# Designing a minibinder for a DinB family protein

The target is a DinB family protein from Bacteroidota.

Target sequence: MSLIQTSVQRLLTLDLTKLKEEISLFQNEGDLWKVQGEISNSAGNLAIHLAGSLHHFVGAILGKNGYVRERDKEFSDKDIPRTEVLNRIDRAIEVINQVIPAISEEQLEEEFPHKTAGEPLNTGMFLIHLVRHVNYHLGQVNYLRRILK

Starting binder: SEKEFNKANADLHELQDDIMFVLDTLPPELIRKNPEAKEINEKKEDLFKRVRKLAKMAREGEDIEEIKKEYEETKKDFEETAKELVALKKKLAQ

All structures and changes in binding described here are predictions, not measurements.

## Variant 1

Problem: The binder's His13 hydrogen-bonds to target Asn41 and rests against Phe75; binder positions 48, 60 and 62 make no lasting contact. Is His13Asn + Phe48Tyr + Glu60Lys + Glu62Lys likely to harm binding?

Solution: No, it is likely neutral. Asn13 preserves histidine's contacts, and the others still contribute none. The starting design remains the current lead.

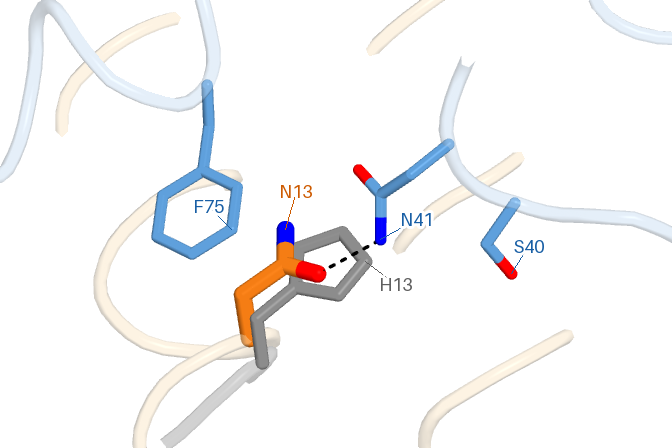
His13Asn beside target Ser40, Asn41 and Phe75, with the old side chain gray, the new orange and target residues blue. Each close-up shows one of several predicted models, with close polar atoms joined by dashes; the discussion ignores those that don't recur across predictions.

## Variant 2

Problem: Binder Val22 grazes target Gly118, and binder Ala82 rests on target Ala117. Would Val22Trp + Ala82Glu hurt the binder's grip?

Solution: No, it is predicted to improve, and both changes carry forward. Trp22 covers target Ala117, Leu121 and His129, while Glu82 hydrogen-bonds to the target's Gly118 backbone. The large ring plausibly buries surface that valine cannot reach, though neither change is tested alone.

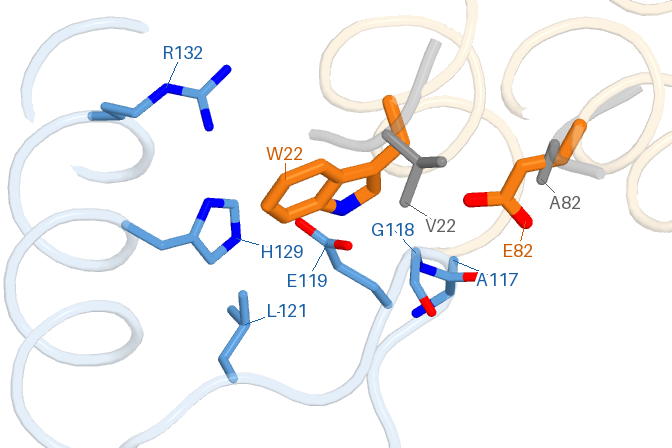
Val22Trp + Ala82Glu near target Ala117, Gly118, Leu121 and His129.

## Variant 3

Problem: Binder Phe21 lies against target His129, Arg132, His133 and Tyr136; binder Glu82 bonds to target Gly118. Which binds more strongly, Phe21His + Glu82Ala or the current lead?

Solution: The lead, in the prediction. His21 packs only against target His133, and Ala82 loses contact. A smaller, more polar ring probably covers this patch less well.

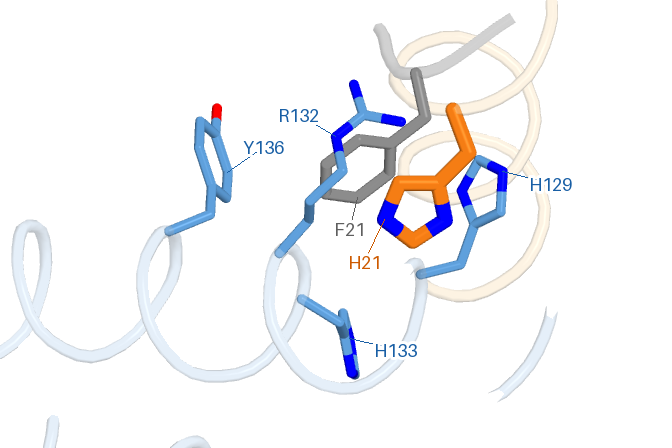
Phe21His with target His129, Arg132, His133 and Tyr136.

## Variant 4

Problem: Binder Ala10 nestles against target Arg71, Asp72 and Phe75, and Glu82 retains its Gly118 bond. Is the interaction likely to be reinforced by Ala10Tyr + Glu82Phe?

Solution: No, it is likely badly undermined. No reliable bound arrangement emerges. Tyrosine may overcrowd alanine's niche, but Phe82 could also be responsible.

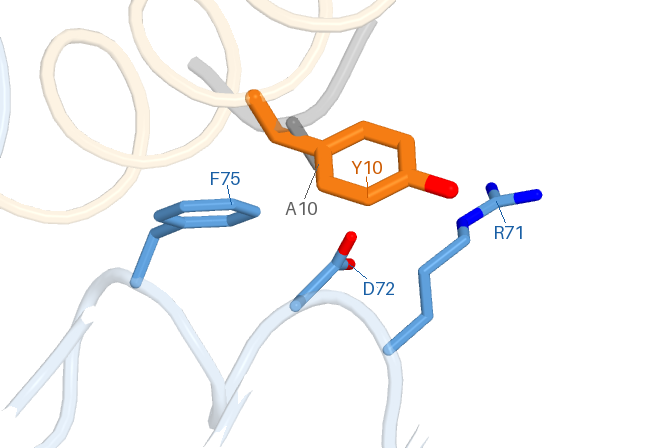
Ala10Tyr with target Arg71, Asp72 and Phe75.

## Variant 5

Problem: Binder Asp18 touches target Ala117, which binder Trp22 covers along with Leu121 and His129. Can I order Asp18Met + Trp22Thr without worrying about losing binding?

Solution: No, predicted binding drops sharply. Neither replacement holds contact with the target. Threonine is presumably too short to span tryptophan's patch.

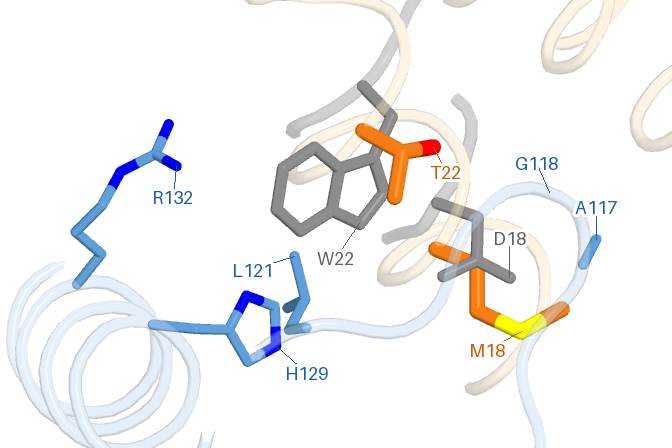
Asp18Met + Trp22Thr near target Ala117, Leu121 and His129.

## Variant 6

Problem: Binder Asp17 hydrogen-bonds to target His133 and His137, and binder Glu82 to target Gly118. Verdict on Asp17Ser + Glu82Pro?

Solution: Strongly detrimental, as modelled. Ser17 no longer reaches the histidines. Pro82 sits against target Ala117 and Gly118, but proline lacks a backbone NH and may distort the binder's fourth helix.

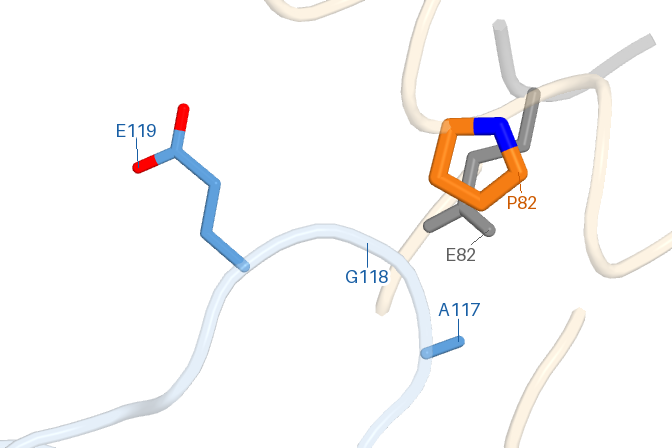
Glu82Pro beside target Ala117, Gly118 and Glu119.

## Variant 7

Problem: In the current lead, His13 bonds to target Asn41 and His49 and touches Phe75; binder Asp17 bonds to target His133 and His137. Is His13Asn + Asp17Glu likely to be harmful?

Solution: No, it is likely beneficial, and becomes the current lead. Asn13 keeps the Asn41 and Phe75 contacts, while Glu17 bonds to His49 as well as His133 and His137. Glutamate's extra carbon probably lets it span this histidine cluster. His13Asn appeared in a neutral variant earlier, which points toward Glu17 without isolating it.

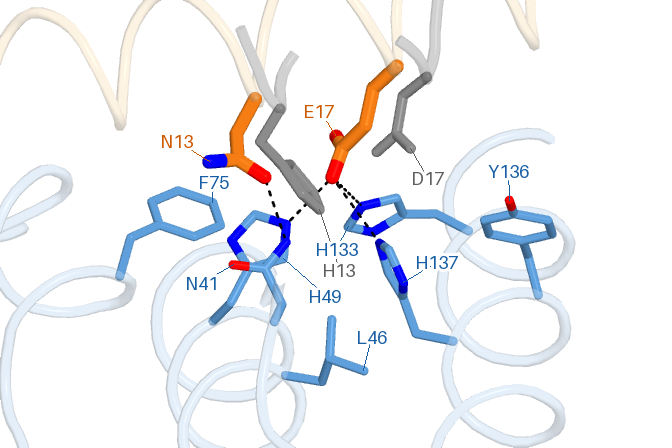
His13Asn + Asp17Glu among target Asn41, His49, Phe75, His133 and His137.

## Variant 8

Problem: Binder Asn13 bonds to target Asn41, and binder Glu14 forms a salt bridge with target Arg71. Binder Met20 and Phe78 touch target Tyr136 and Ala117, respectively. Would Asn13Gln + Glu14Gln + Met20Trp + Phe78Leu hurt the grip?

Solution: Yes, predicted binding weakens greatly. The binder shifts, Gln14 cannot form the salt bridge, and Leu78 loses contact. Gln13 adds a bond to target Ser40 and Trp20 spreads onto target Arg132 and His133, but Phe21 loses packing, perhaps displaced by its bulky neighbor.

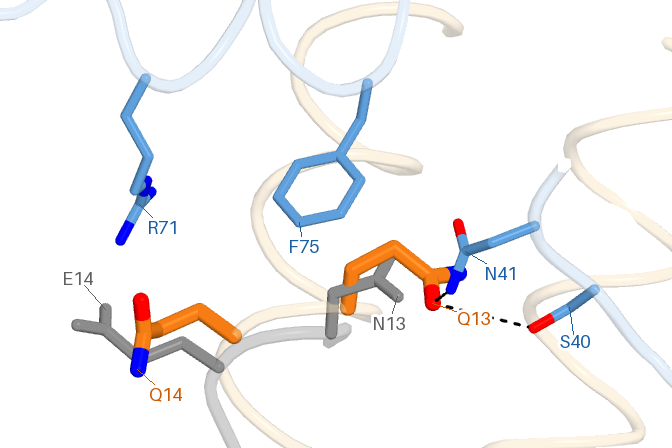
Asn13Gln + Glu14Gln near target Ser40, Asn41, Arg71 and Phe75.

## Variant 9

Problem: Binder Met20 touches target Tyr136, and binder Arg59 touches target Ser40; the binder's Thr25 and Ala55 make no lasting contact. Which binds more strongly, Met20Leu + Thr25Pro + Ala55Ile + Arg59Lys or the current lead?

Solution: The variant is predicted to, and all four changes carry forward. Leu20 stays on Tyr136, Lys59 bonds to the Ser40 backbone, and Ile55 brushes Ser40. Binder Trp22 also gains target Thr116 and Arg132. Pro25 makes no steady contact but might stiffen its loop; the credit cannot be divided.

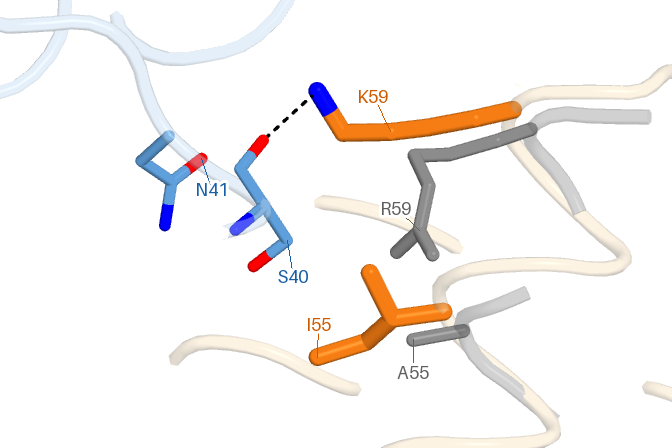
Ala55Ile + Arg59Lys beside target Ser40 and Asn41.

## Variant 10

Problem: Binder Lys7 lies near the similarly positive target Arg71; binder Glu82 bonds to and rests on target Gly118. Is the interaction likely to be reinforced by Lys7Ala + Glu82Ile?

Solution: No, it is likely left as is, and the lead stays. Ala7 skims target Arg71 and Asp72, and Ile82 skims target Ala117 and Gly118. Relieved repulsion may offset the lost bond, or neither may matter much.

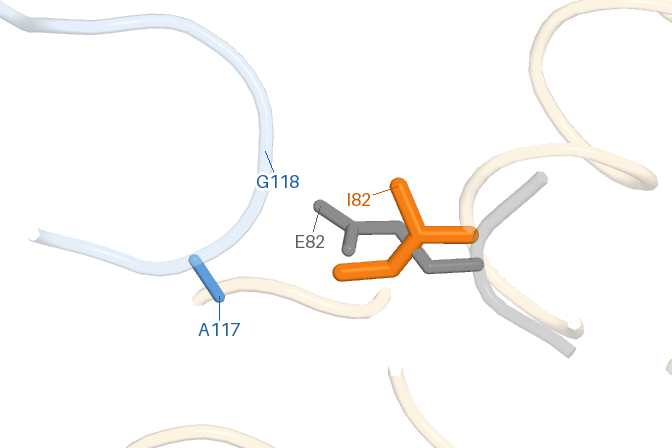
Glu82Ile beside target Ala117 and Gly118.

## Variant 11

Problem: Binder Lys7 sits near target Arg71, which pairs with binder Asp11. Binder Trp22 and Phe78 both touch target Ala117, with Trp22 extending over the surrounding patch. Can I order Lys7Met + Asp11Glu + Trp22Tyr + Phe78Met without worry?

Solution: No, binding likely drops steeply. The complex cannot be modelled with confidence, so contacts offer no explanation. Even substitutions that keep charge or aromatic character can be costly in combination.

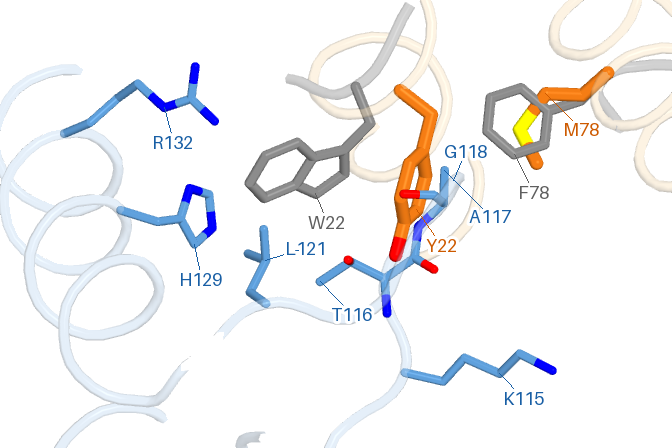
Trp22Tyr + Phe78Met laid onto the lead's pose, near target Thr116, Ala117, Leu121 and His129.

## Variant 12

Problem: The binder's Asp11, Asn13, Glu17 and Glu82 make polar contacts with the target's Arg71, Asn41, histidine cluster and Gly118, respectively. Verdict on Asp11Ser + Asn13Leu + Glu17Leu + Glu82Asp?

Solution: Severely detrimental in the prediction, with no dependable placement of the binder. Leucine side chains cannot hydrogen-bond and serine is uncharged, so much of the polar network is probably removed at once.

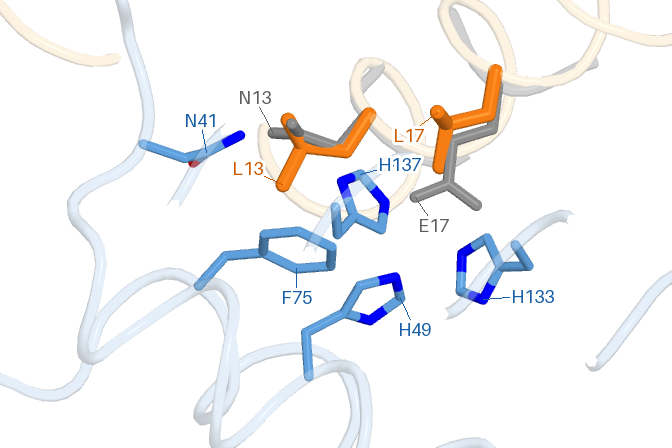
Asn13Leu + Glu17Leu laid onto the lead's pose, near target Asn41, His49, His133 and His137.

## Variant 13

Problem: Binder Asn13 bonds to target Asn41; binder Trp22 covers target Thr116, Ala117, Leu121, His129 and Arg132. Is Asn13Phe + Trp22Val likely to be harmful?

Solution: Yes, likely harmful. Phe13 rests against target Asn41 and Phe75 without the hydrogen bond, Val22 touches only Ala117, and binder Phe21 loses target Arg132. This fits the idea that position 22 needs a broad ring.

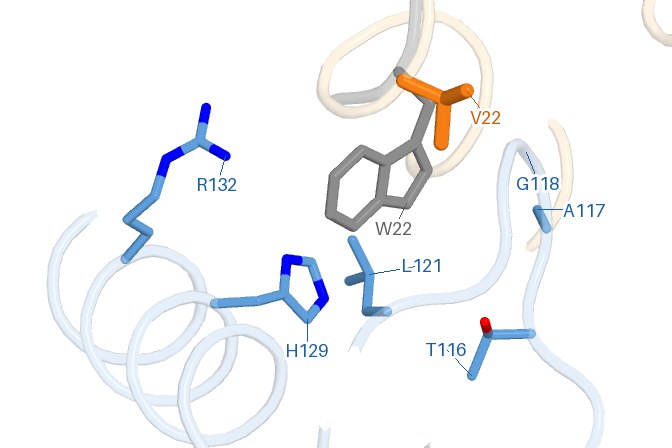
Trp22Val with target Thr116, Ala117, Leu121, His129 and Arg132.

## Variant 14

Problem: Binder Glu14 pairs with target Arg71, and binder Glu17 bonds to target His49, His133 and His137. Would Glu14Tyr + Glu17Gln hurt the grip?

Solution: Yes, it is expected to weaken. Gln17 keeps the histidine bonds, and Tyr14 lies against target His49, Arg71 and Phe75 while bonding to Arg69. The salt bridge is gone, however, suggesting that these new contacts do not replace the lost negative charges.

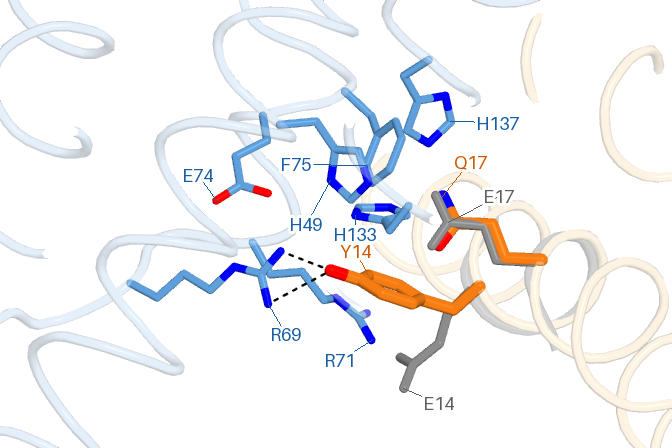
Glu14Tyr + Glu17Gln among target His49, Arg69, Arg71, His133 and His137.

## Variant 15

Problem: Binder Asn9 grazes target Phe75 and binder Asp11 pairs with target Arg71. Binder Glu17 engages the target's histidines, and Phe21 covers the stretch from target His129 to Tyr136. Which binds more strongly, Asn9Gly + Asp11Ile + Glu17Lys + Phe21Met or the current lead?

Solution: The lead is predicted to, by far. The variant yields no trustworthy complex. Possible causes include a helix loosened by glycine, a lost salt bridge, a reversed charge and a missing ring.

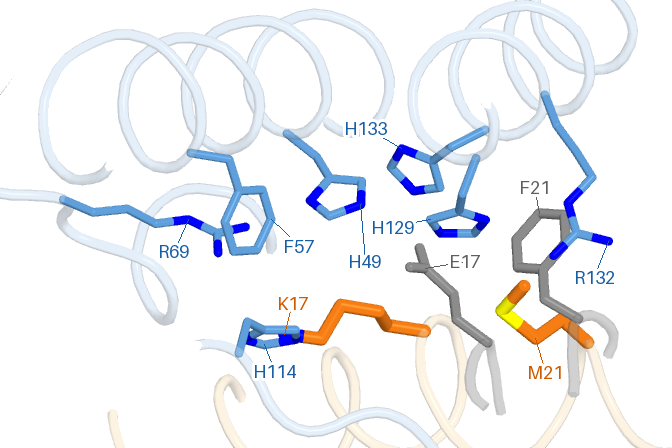
Glu17Lys + Phe21Met laid onto the lead's pose, near target His49, His129, Arg132 and His133.

## Variant 16

Problem: Binder Glu17 bonds to the target's histidine cluster, and binder Glu82 to the target's Gly118 backbone. Is the interaction likely to be reinforced by Glu17Trp + Glu82Asp?

Solution: No, likely undermined. Trp17 lies against target His49, Phe75 and His137 without hydrogen-bonding, and the shorter Asp82 only brushes Gly118. Bulk seems a poor substitute for polar partners at the histidines.

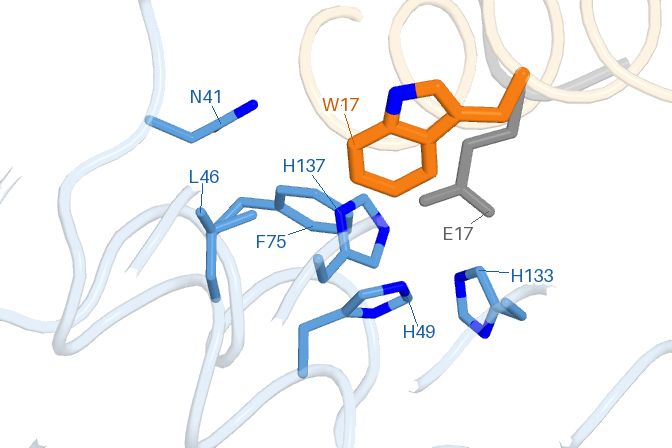
Glu17Trp with target His49, Phe75, His133 and His137.

## Variant 17

Problem: Binder Asn6 touches target Ser76, and binder Ala10 fits against target Arg71, Asp72 and Phe75. Binder Leu20 rests on target Tyr136, and binder Ile55 brushes target Ser40. Can I order Asn6Glu + Ala10Thr + Leu20Met + Ile55Phe without worry?

Solution: No, predicted binding falls substantially. Each replacement keeps its partners, and Thr10 adds a bond to Asp72. Elsewhere, though, the binder loses Asp11's salt bridge, Lys59's hydrogen bond and Trp22's contact with target Arg132. Larger side chains at 10 or 55 may nudge it out of place.

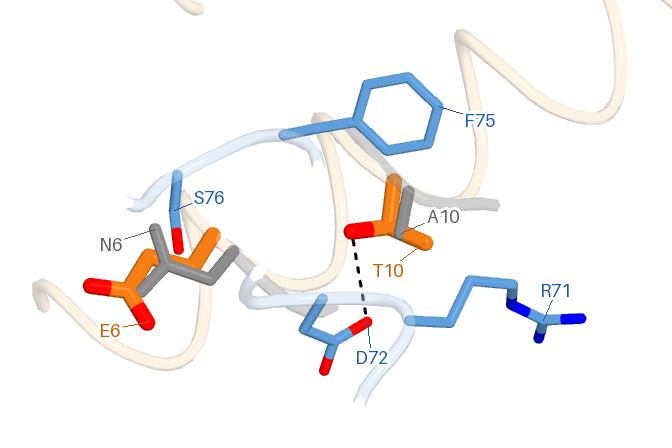
Asn6Glu + Ala10Thr beside target Arg71, Asp72, Phe75 and Ser76.

## What this target wants

The best design is variant 9, which carries His13Asn + Asp17Glu + Met20Leu + Val22Trp + Thr25Pro + Ala55Ile + Arg59Lys + Ala82Glu. It is predicted to bind far better than the start, with a confidently modelled interface.

Final binder: SEKEFNKANADLNELQEDILFWLDPLPPELIRKNPEAKEINEKKEDLFKRVRKLIKMAKEGEDIEEIKKEYEETKKDFEETEKELVALKKKLAQ

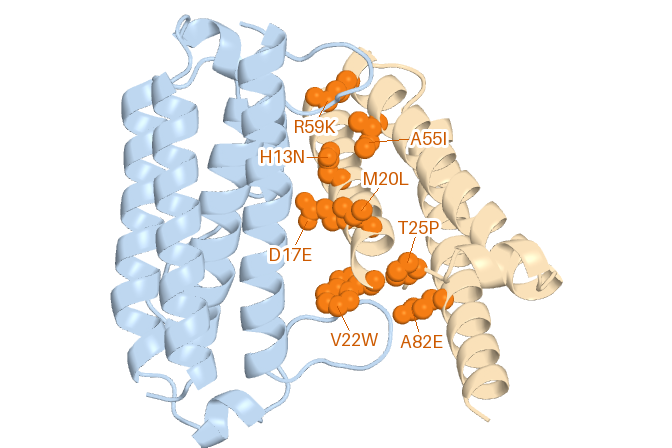
The final complex, with the target pale blue, the binder pale orange and side chains that differ from the start as orange spheres.

The binder's first helix carries most of the interface. The predictions favor a small Ala10, acidic Asp11 and Glu14 facing target Arg71, a hydrogen-bonding residue at 13 for target Asn41, and Glu17 reaching target His49, His133 and His137. Farther along, they favor hydrophobic coverage: Leu20 on target Tyr136, Phe21 beside it, and Trp22 across target Ala117, Leu121 and His129.

Binder Lys59, Phe78 and Glu82 add supporting contacts at the target's Ser40, Ala117 and Gly118, although positions 7 and 82 tolerate some change. Most of these preferences are inferred from combined changes. On that evidence, avoid enlarging position 10, removing the acids at 11, 14 or 17, shrinking the rings at 21 and 22, or trading polar bonds for bulk.